# Fitting an antibody to a Clostridium XRE-family regulator

How can an antibody cover hydrophobic side chains while satisfying the acidic groups and exposed backbone beside them? This site, on a Clostridium transcriptional regulator with an XRE-family helix-turn-helix domain, presents all three. Every structure and binding outcome here comes from computation, not experiment.

Target sequence: MRSNLVFARGEKSQQDVARDIGISQKTLSALERGYRNPSIDLMKKIQSYYQVSMITLFEDIFAF

Starting antibody Fv: VH: QVQLVQSGAEVKKPGSSVKVSCKASGYTFTNHALSWVRQAPGQGLEYLGYILPGYDESNYNEKFKGRVTITADKSTSTAYMELSSLRSEDTAVYYCARSRDRNGGSHHKIVWGQGTMVTVSS VL: DVVMTQSPLSLPVTLGQPASISCRSSQSLLDINGINKLNWFQQRPGQSPRRLIYKGSNRVSGVPDRFSGSGSGTDFTLKISRVEAEDVGVYYCMQNLQLPLTFGQGTKLEIK

Predicted structure:
Amino acid sequence: MRSNLVFARGEKSQQDVARDIGISQKTLSALERGYRNPSIDLMKKIQSYYQVSMITLFEDIFAF
Amino acid sequence: QVQLVQSGAEVKKPGSSVKVSCKASGYTFTNHALSWVRQAPGQGLEYLGYILPGYDESNYNEKFKGRVTITADKSTSTAYMELSSLRSEDTAVYYCARSRDRNGGSHHKIVWGQGTMVTVSS
Amino acid sequence: DVVMTQSPLSLPVTLGQPASISCRSSQSLLDINGINKLNWFQQRPGQSPRRLIYKGSNRVSGVPDRFSGSGSGTDFTLKISRVEAEDVGVYYCMQNLQLPLTFGQGTKLEIK
């Protein structure tokens, strides 16, 4: 579970956010659960969408 | 088992460059950041930067402004840290390190390389 | 850069007595979830550092329960309830909220 990613979505639905980013709801769900890793381009897009650093959103990838 | 094995100690003159290697095994090299940290003798820890080998993405501490380059060779699972324009204050043990951290995970342990002593003296 | 300031820098302690180390950051370490991005490391003589505490207060697996972390925002404390001989070394706080990652100066714990 990527809790920072789930928290950044807040009260918005996965469906609405996935549409805004240009991915499927299934893909967003897998990213939030930690079952899939995004491409670097997708991480940057999500960072820009939420206005939250990707090192915070994807701390399992960047962890130190 | 995750392992990071670094290249051997180096003695360098001021103004030269050093390139330290860090060979990784026991995990999927492309899935995690690998970081570089140094420690001057008798001093504290200092962060140099990281690489994400699977993304070809690096980030550097601005303190080193253009002197540090972090690269990786995915085919050999090896990361490299190069420091140029060496000064005596760059004398330190250089570590590569990674942490496998999952959100809510209990495994926040860090795997360190054995360290590489770089001595800069005239 | 986030400045991390530790006190004391030298901490002589009698074996079996408690020890307390302070770390103060130049800005809040709370992330968007209200989680403190503050870590404590231990470096024993001649060894690589190891993480003891993450997210302000969470003990890393295998770290003895005599180690505890507390605090929030800018003010953090590492406590050792009963110091043992193996606890000798240098302790560092580190923030991982933003790049570059930064460490405190270190606190050298010695048995007196």
């Amino acid at each position: 579970m990527r809790s920072n990613l789930v928290f950044a979505r807040g009260e918005k639905s996965q469906q609405d956010v996935a549409r805004d980013i240009g991915i499927s709801q299934k893909t967003l769900s897998a990213l939030e659960r930690g079952y899939r890793n995004p491409s670097i381009d997708l991480m940057k897009k999500i960072q820009s969408y939420y206005q939250v650093s990707m090192i915070t959103l994807f701390e399992d990838i960047f962890a130190f | 088992q995750v392992q990071l094995v670094q290249s051997g100690a180096e003695v360098k003159k001021p103004g030269s460059s050093v390139k330290v290697s860090c060979k990784a095994s026991g995990y999927t090299f492309t899935n995690h950041a690998l970081s570089w940290v140094r420690q001057a003798p008798g001093q504290g820890l200092e962060y140099l930067g990281y690489i994400l080998p699977g993304y070809d993405e690096s980030n550097y501490n601005e303190k080193f402004k253009g002197r540090v380059t972090i690269t990786a060779d995915k085919s050999t699972s090896t990361a490299y840290m190069e420091l140029s324009s060496l000064r005596s204050e760059d004398t330190a043990v250089y570590y590569c390190a990674r942490s496998r951290d999952r959100n809510g995970g209990s495994h926040h342990k860090i795997v360190w390389g054995q360290g590489t002593m770089v001595t800069v003296s005239s | 850069d986030v400045v991390m300031t530790q006190s004391p820098l030298s901490l002589p302690v009698t074996l079996g007595q408690p020890a307390s180390i302070s770390c103060r950051s130049s800005q809040s370490l709370l992330d968007i979830n209200g989680i403190n991005k503050l870590n404590w490391f231990q470096q024993r003589p001649g060894q690589s550092p190891r993480r003891l505490i993450y997210k302000g207060s969470n003990r890393v697996s295998g770290v003895p329960d005599r180690f505890s972390g507390s605090g929030s925002g800018t003010d953090f404390t590492l406590k050792i309830s009963r110091v043992e001989a193996e606890d000798v070394g240098v302790y560092y706080c580190m923030q991982n909220l933003q790049l570059p990652l930064t460490f405190g100066q270190g606190t050298k714990l010695e048995i007196k």

Numbering is sequential along each chain. Antibody residues are marked heavy or light; all others belong to the target. Each design modifies the working design, the best so far, which is initially the starting antibody.

## Design 1

Problem: Heavy Leu52 rests on target Phe62, heavy Ser99 meets Ala63, and light Gln98 grazes Ile55. Predict how affinity shifts with heavy Leu52 to Trp, heavy Ser99 to Gly and light Gln98 to Arg.

Solution: Downward; predicted affinity drops, and the swaps are discarded. No reliable pose emerges, so contacts cannot explain why.

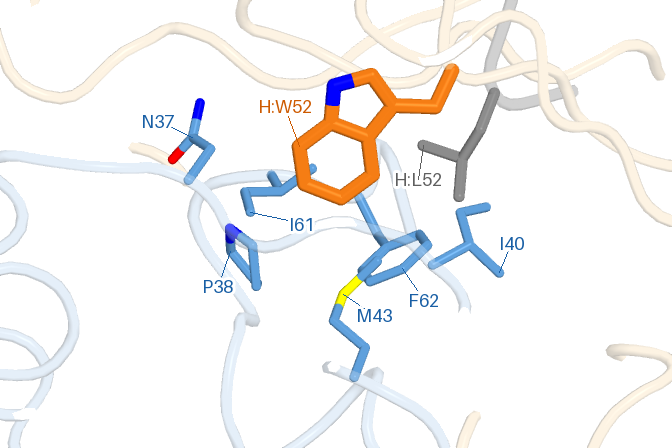
Heavy Leu52 to Trp near Ile40 and Phe62, with the old side chain gray, the new orange and target residues blue. Only one of the repeated predictions is pictured each time, with dashes for its possible hydrogen bonds; some don't hold up in repeat predictions, and the text doesn't count them.

## Design 2

Problem: Heavy Ser35 touches Phe64, heavy Arg102 grazes Asp60, and light Asn33 hydrogen-bonds to Asn4 and touches Phe7. Swapping heavy Ser35 to Glu, heavy Arg102 to Tyr and light Asn33 to Asp would impair recognition. True?

Solution: Not true; predicted recognition stays about steady, and the working design stands. Glutamate bonds to the Ala63 and Phe64 backbone and tyrosine meets Asp60, but lost bonds to Asn4 may offset these gains.

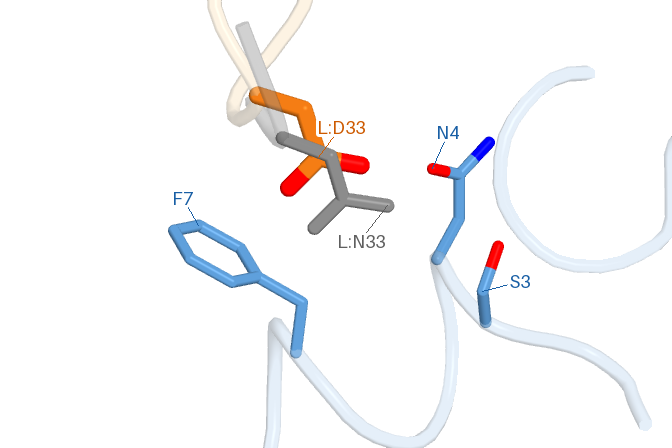
Light Asn33 to Asp, beside Asn4 and Phe7.

## Design 3

Problem: Heavy Leu52 touches Phe62, heavy Asn103 touches Glu59, and light Asn33 meets Asn4 and Phe7. Is the binder improved by heavy Leu52 to Phe, heavy Asn103 to Val and light Asn33 to Thr?

Solution: It appears not; modelled binding hardly changes, and nothing is kept. Threonine preserves the old contacts, while phenylalanine's packing against Ile40, Met43 and Ile61 perhaps balances valine's departure from Glu59.

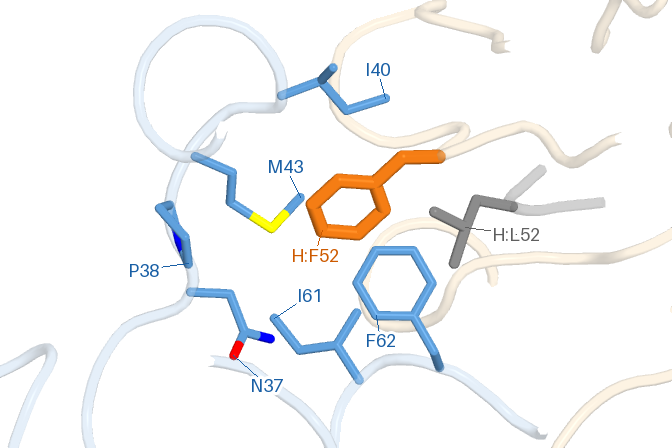
Heavy Leu52 to Phe, near Ile40, Met43 and Ile61.

## Design 4

Problem: Heavy Arg100 has no lasting target contact, and heavy Arg102 grazes Asp60. Do heavy Arg100 to Lys and heavy Arg102 to Phe loosen the binder's hold?

Solution: No, the predicted hold becomes firmer, and both swaps carry forward. Neither new residue consistently touches the target, and some light-chain contacts disappear, so the contacts leave this gain unexplained.

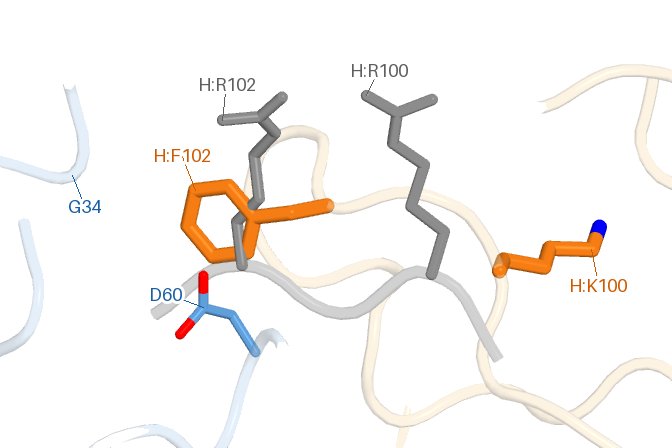
Heavy Arg100 to Lys and heavy Arg102 to Phe, with Gly34 and Asp60.

## Design 5

Problem: Heavy Tyr55 bonds to the Pro38 backbone and covers Ser39, Ile40 and Met43; heavy Glu57 salt-bridges Lys44; heavy Ser99 touches Ala63. Predict how affinity shifts with heavy Tyr55 to Asn, heavy Glu57 to Asp and heavy Ser99 to Met.

Solution: Downward; computed affinity drops, and nothing is kept. Methionine still touches Ala63. Asparagine retains the backbone bond without the ring's packing, and the shorter aspartate misses Lys44; either loss could contribute.

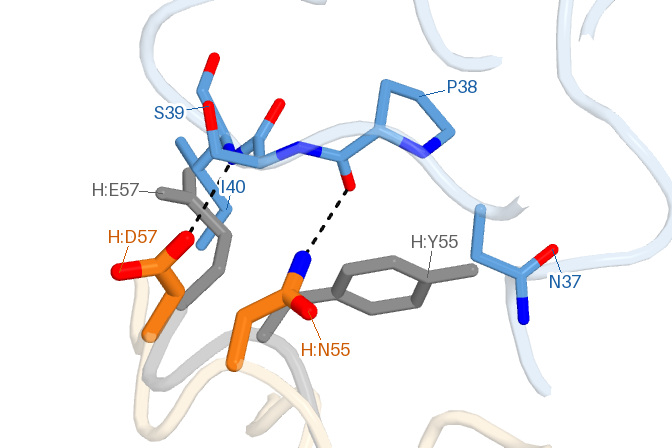
Heavy Tyr55 to Asn and heavy Glu57 to Asp near Pro38 and Ile40, with the old binder overlaid on the new pose.

## Design 6

Problem: Heavy Tyr55 lies along Pro38 to Ile40, and heavy Ile110 touches Phe64. Swapping heavy Tyr55 to Leu and heavy Ile110 to Leu would impair recognition. True?

Solution: True, predicted recognition suffers, so both are dropped. Heavy Leu110 still meets Phe64, but heavy Leu55 touches only Ser39 and lacks a hydroxyl for Pro38. That loss, alongside broken salt bridges to Lys44 and Glu59, plausibly explains the decline.

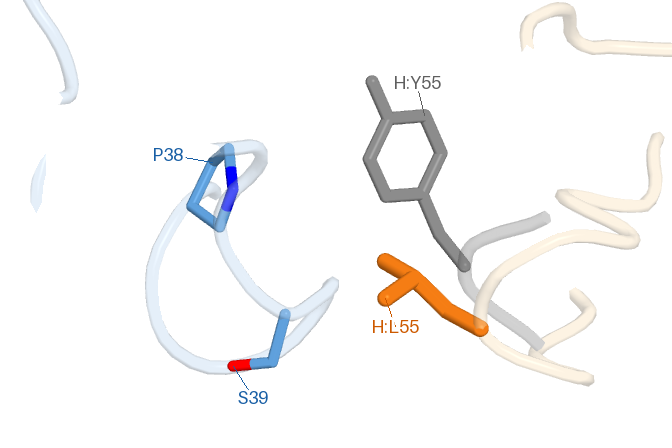
Heavy Tyr55 to Leu near Pro38 and Ser39, overlaid in the new pose.

## Design 7

Problem: Heavy Ile110 sits against Phe64, and light Leu99 against Ile55. Is the binder improved by heavy Ile110 to Arg and light Leu99 to Glu?

Solution: It appears not; predicted binding worsens, and neither is kept. Charges probably suit these hydrophobic partners poorly, though there is no dependable pose to check.

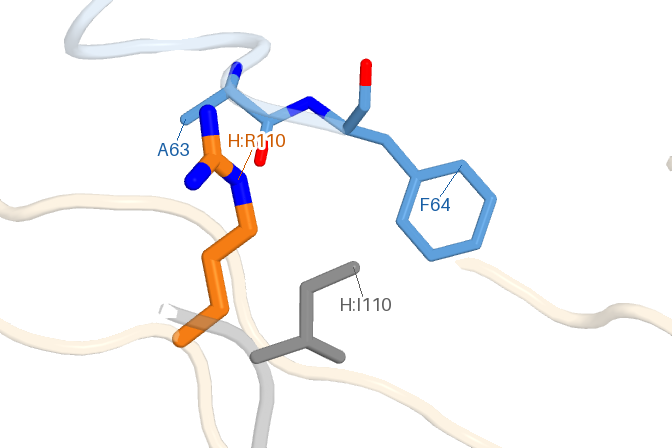
Heavy Ile110 to Arg near Ala63 and Phe64, laid onto the earlier pose.

## Design 8

Problem: Heavy Tyr50 touches Phe62, and light Asp31 touches Thr56. Do heavy Tyr50 to Met and light Asp31 to Lys weaken the hold?

Solution: No, the modelled hold is about the same, and the working design stands. In a different pose, methionine covers Ile55 and Phe62. Lysine pairs with Asp60 but approaches Arg2, so attraction and repulsion may cancel.

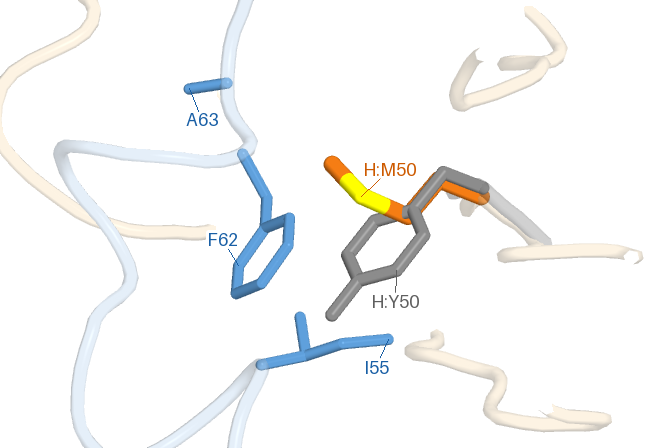
Heavy Tyr50 to Met near Ile55 and Phe62, overlaid in the new pose.

## Design 9

Problem: Heavy Gly105 lacks a steady partner, light Ile32 touches Val52, and light Asn33 touches Phe7. Predict how affinity shifts with heavy Gly105 to Pro, light Ile32 to Phe and light Asn33 to Arg.

Solution: Upward; predicted affinity rises greatly, and all three carry forward. Phenylalanine spans Asn4, Phe7, Ala8, Val52 and Thr56, while arginine lies on Phe7 and hydrogen-bonds to Ser3 and Asn4. Proline makes no lasting contact. Fuller coverage of this helical patch probably helps, though no swap is tested alone.

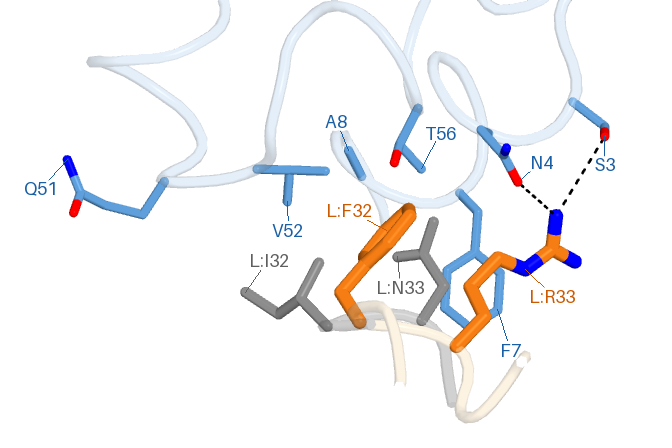
Light Ile32 to Phe and light Asn33 to Arg, with Asn4, Phe7 and Val52.

## Design 10

Problem: The heavy Asn31 backbone bonds to Asn37, light Lys37 salt-bridges Glu59, and light Leu99 touches Ile55. Swapping heavy Asn31 to Lys, light Lys37 to Leu and light Leu99 to Asp would impair recognition. True?

Solution: True, predicted recognition falls sharply, and all are rejected. The Asn37 bond and that salt bridge vanish, and aspartate puts charge against hydrophobic Ile55. Each may contribute.

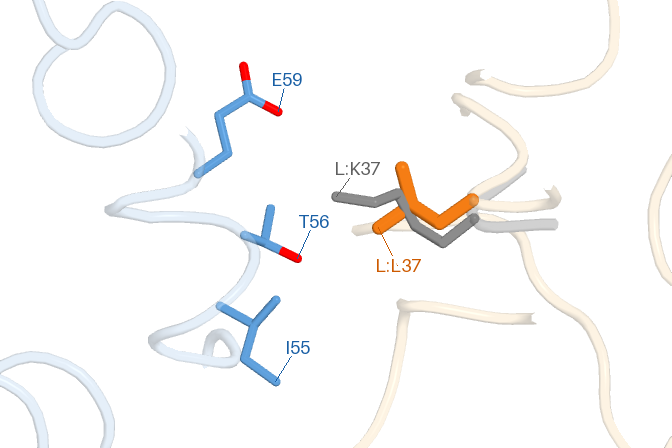
Light Lys37 to Leu, near Thr56 and Glu59.

## Design 11

Problem: Heavy Ala33 shares a backbone hydrogen bond with Ile61, heavy Glu57 bonds to the Ile40 backbone, and light Arg33 engages Ser3, Asn4 and Phe7. Is the binder improved by heavy Ala33 to Pro, heavy Glu57 to Tyr and light Arg33 to Asn?

Solution: It appears not; computed binding is far worse, and nothing is kept. Proline, lacking an amide hydrogen, loses the Ile61 bond; tyrosine loses the Ile40 bond; asparagine leaves Phe7. These losses probably outweigh tyrosine's new packing against Lys44 and Met54.

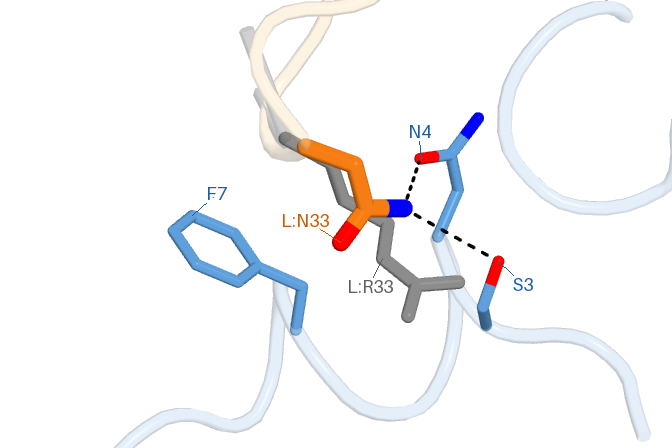
Light Arg33 to Asn near Asn4 and Phe7, overlaid in the new pose.

## Design 12

Problem: Heavy Asn31 bonds to Asn37, heavy Ile110 touches Phe64, and light Arg33 engages Ser3, Asn4 and Phe7. Do heavy Asn31 to Arg, heavy Ile110 to Val and light Arg33 to Leu reduce the hold?

Solution: No, the predicted hold is essentially unaffected, and the working design stands. Of these contacts, only leucine's with Phe7 survives, suggesting that packing there matters more than arginine's hydrogen bonds.

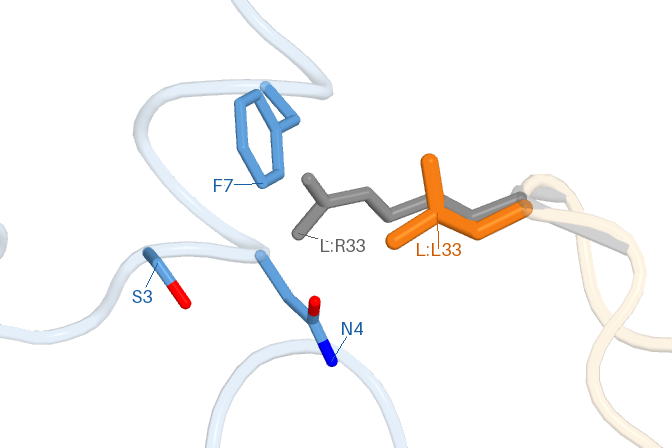
Light Arg33 to Leu, beside Asn4 and Phe7.

## Design 13

Problem: Heavy Tyr55 lines Asn37 to Ser39, light Asn96 bonds to the Phe64 backbone, and light Leu99 touches Ile55. Predict how affinity shifts with heavy Tyr55 to Arg, light Asn96 to Tyr and light Leu99 to Asn.

Solution: Downward; expected affinity drops, and the swaps are discarded. Arginine bonds to the loop backbone but nears positive Arg36, tyrosine loses Phe64, and polar asparagine faces Ile55. Any could be responsible.

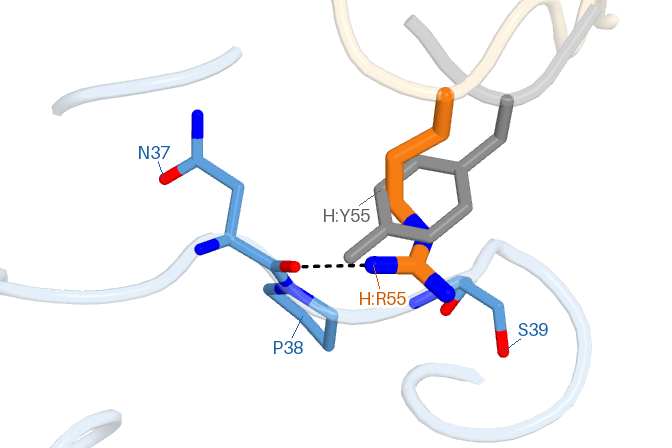
Heavy Tyr55 to Arg, beside Asn37, Pro38 and Ser39.

## Design 14

Problem: Heavy Tyr50 covers Ile40 and Phe62, light Asp31 touches Thr56, and light Met94 touches Phe64. Swapping heavy Tyr50 to His, light Asp31 to Leu and light Met94 to Phe would impair recognition. True?

Solution: Not true; modelled recognition stays roughly level, and nothing is adopted. The pose shifts: histidine meets Phe62 and Phe64, leucine keeps Thr56, and phenylalanine finds no steady partner. Packing seems merely redistributed.

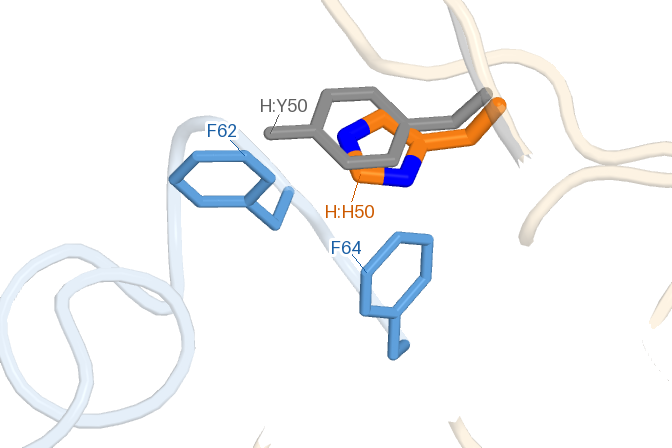
Heavy Tyr50 to His near Phe62 and Phe64, overlaid in the new pose.

## Design 15

Problem: Heavy Tyr50 covers Ile40 and Phe62, while light Arg33 engages Ser3, Asn4 and Phe7. Is the binder improved by heavy Tyr50 to Asn and light Arg33 to Ser?

Solution: It appears not; predicted binding worsens greatly, and both are dropped. Asparagine only brushes Phe62, serine keeps just Phe7, and two heavy framework contacts with Phe64 disappear. These small polar side chains probably cover too little hydrophobic surface.

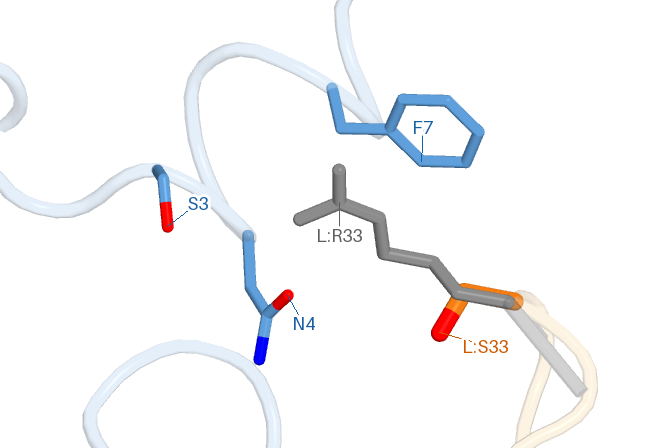
Light Arg33 to Ser, beside Asn4 and Phe7.

## Design 16

Problem: Heavy Asn103 grazes Asp60, heavy His108 has no lasting contact, and the light Leu97 backbone bonds to Ser53. Do heavy Asn103 to Thr, heavy His108 to Tyr and light Leu97 to Val loosen the hold?

Solution: No, the predicted hold becomes firmer, and all three carry forward. Valine only skims Ser53, Ile55 and Thr56, and the others find no steady partner, so contacts do not explain the improvement.

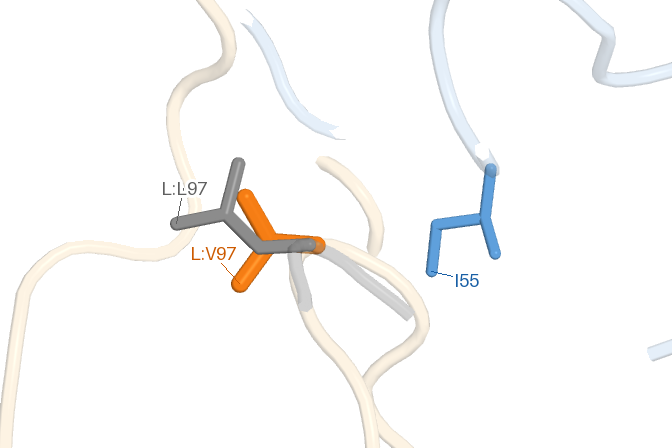
Light Leu97 to Val, beside Ile55.

## Design 17

Problem: Heavy Asn31 grazes Asn37 and Ile61, heavy Glu57 bonds to the Ile40 backbone, and light Arg33 engages Ser3, Asn4 and Phe7. Predict how affinity shifts with heavy Asn31 to Lys, heavy Glu57 to Trp and light Arg33 to Asn.

Solution: Downward; computed affinity drops steeply, and nothing is kept. Tryptophan covers Ile40 and Met54 without the backbone bond, and asparagine loses Ser3. As in Design 11, the added aromatic bulk, the shortened light-chain residue or both may be costly.

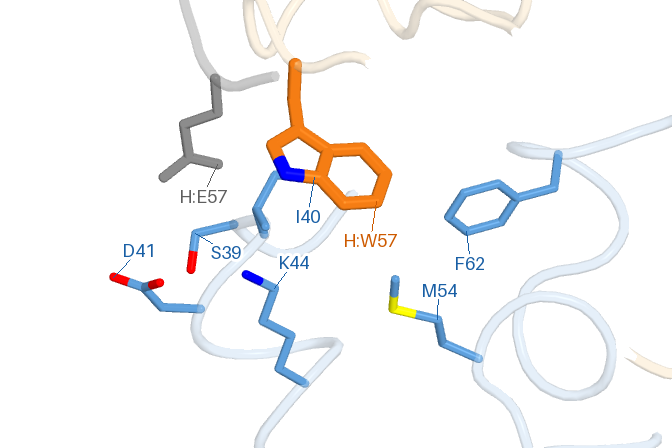
Heavy Glu57 to Trp, near Ile40, Lys44 and Met54.

## Design 18

Problem: Heavy Tyr55 lines Asn37 to Ser39, heavy Ser58 grazes Ile40, and heavy His107 bonds to the Glu59 and Phe62 backbone. Swapping heavy Tyr55 to Ser, heavy Ser58 to Lys and heavy His107 to Thr would impair recognition. True?

Solution: True, predicted recognition weakens, and the working design stands. Serine and lysine make no lasting contact, and threonine only brushes Ala63. The two shortened side chains probably cannot reach their former backbone partners.

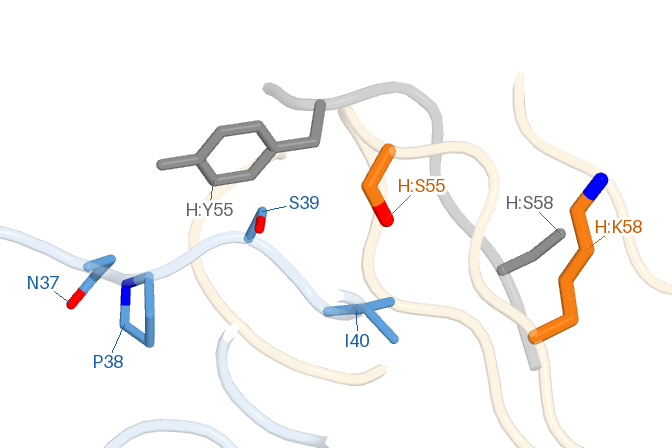
Heavy Tyr55 to Ser and heavy Ser58 to Lys, with Asn37 through Ile40.

## What this target wants

Design 16, which includes the swaps from Designs 4 and 9, is best overall and is predicted to bind far better than the start.

Final sequence: VH: QVQLVQSGAEVKKPGSSVKVSCKASGYTFTNHALSWVRQAPGQGLEYLGYILPGYDESNYNEKFKGRVTITADKSTSTAYMELSSLRSEDTAVYYCARSKDFTGPSHYKIVWGQGTMVTVSS VL: DVVMTQSPLSLPVTLGQPASISCRSSQSLLDFRGINKLNWFQQRPGQSPRRLIYKGSNRVSGVPDRFSGSGSGTDFTLKISRVEAEDVGVYYCMQNVQLPLTFGQGTKLEIK

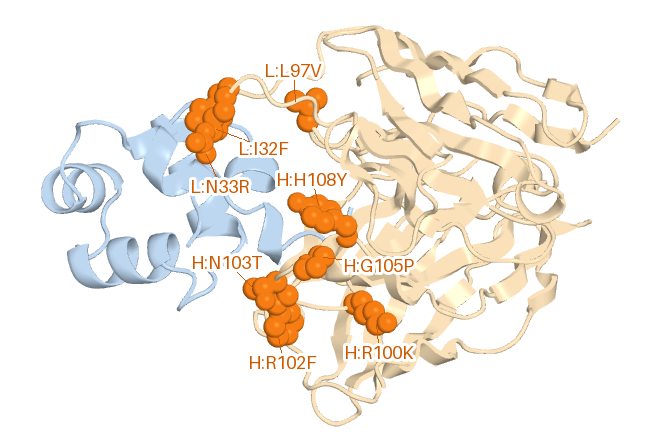
The final complex, with the target pale blue, the binder pale orange and changed side chains as orange spheres.

The predictions favor enclosing target Phe64 between the chains, with hydrophobic heavy Val37, heavy Trp112 and light Leu101 around it and light Asn96 bonding to its backbone. They also favor an aromatic ring at light 32, arginine or leucine at light 33 against Phe7, a sizeable residue at heavy 50 against Phe62, and hydrophobic light Leu99 against Ile55.

Around this packing, the models favor hydrogen bonds to the target backbone from heavy Ala33, heavy Tyr55, heavy Glu57 and heavy His107, with positive light Lys37 and light Lys55 beside Glu59. Heavy CDR3 residues without direct contacts are worth varying, since every predicted gain includes such a swap.

The predictions discourage replacing heavy Tyr55, or placing proline at heavy 33, aromatics at heavy 57, charge at heavy 110, polar residues at light 99 or short polar residues at light 33. Because the swaps always come in groups, each single-position preference remains an inference.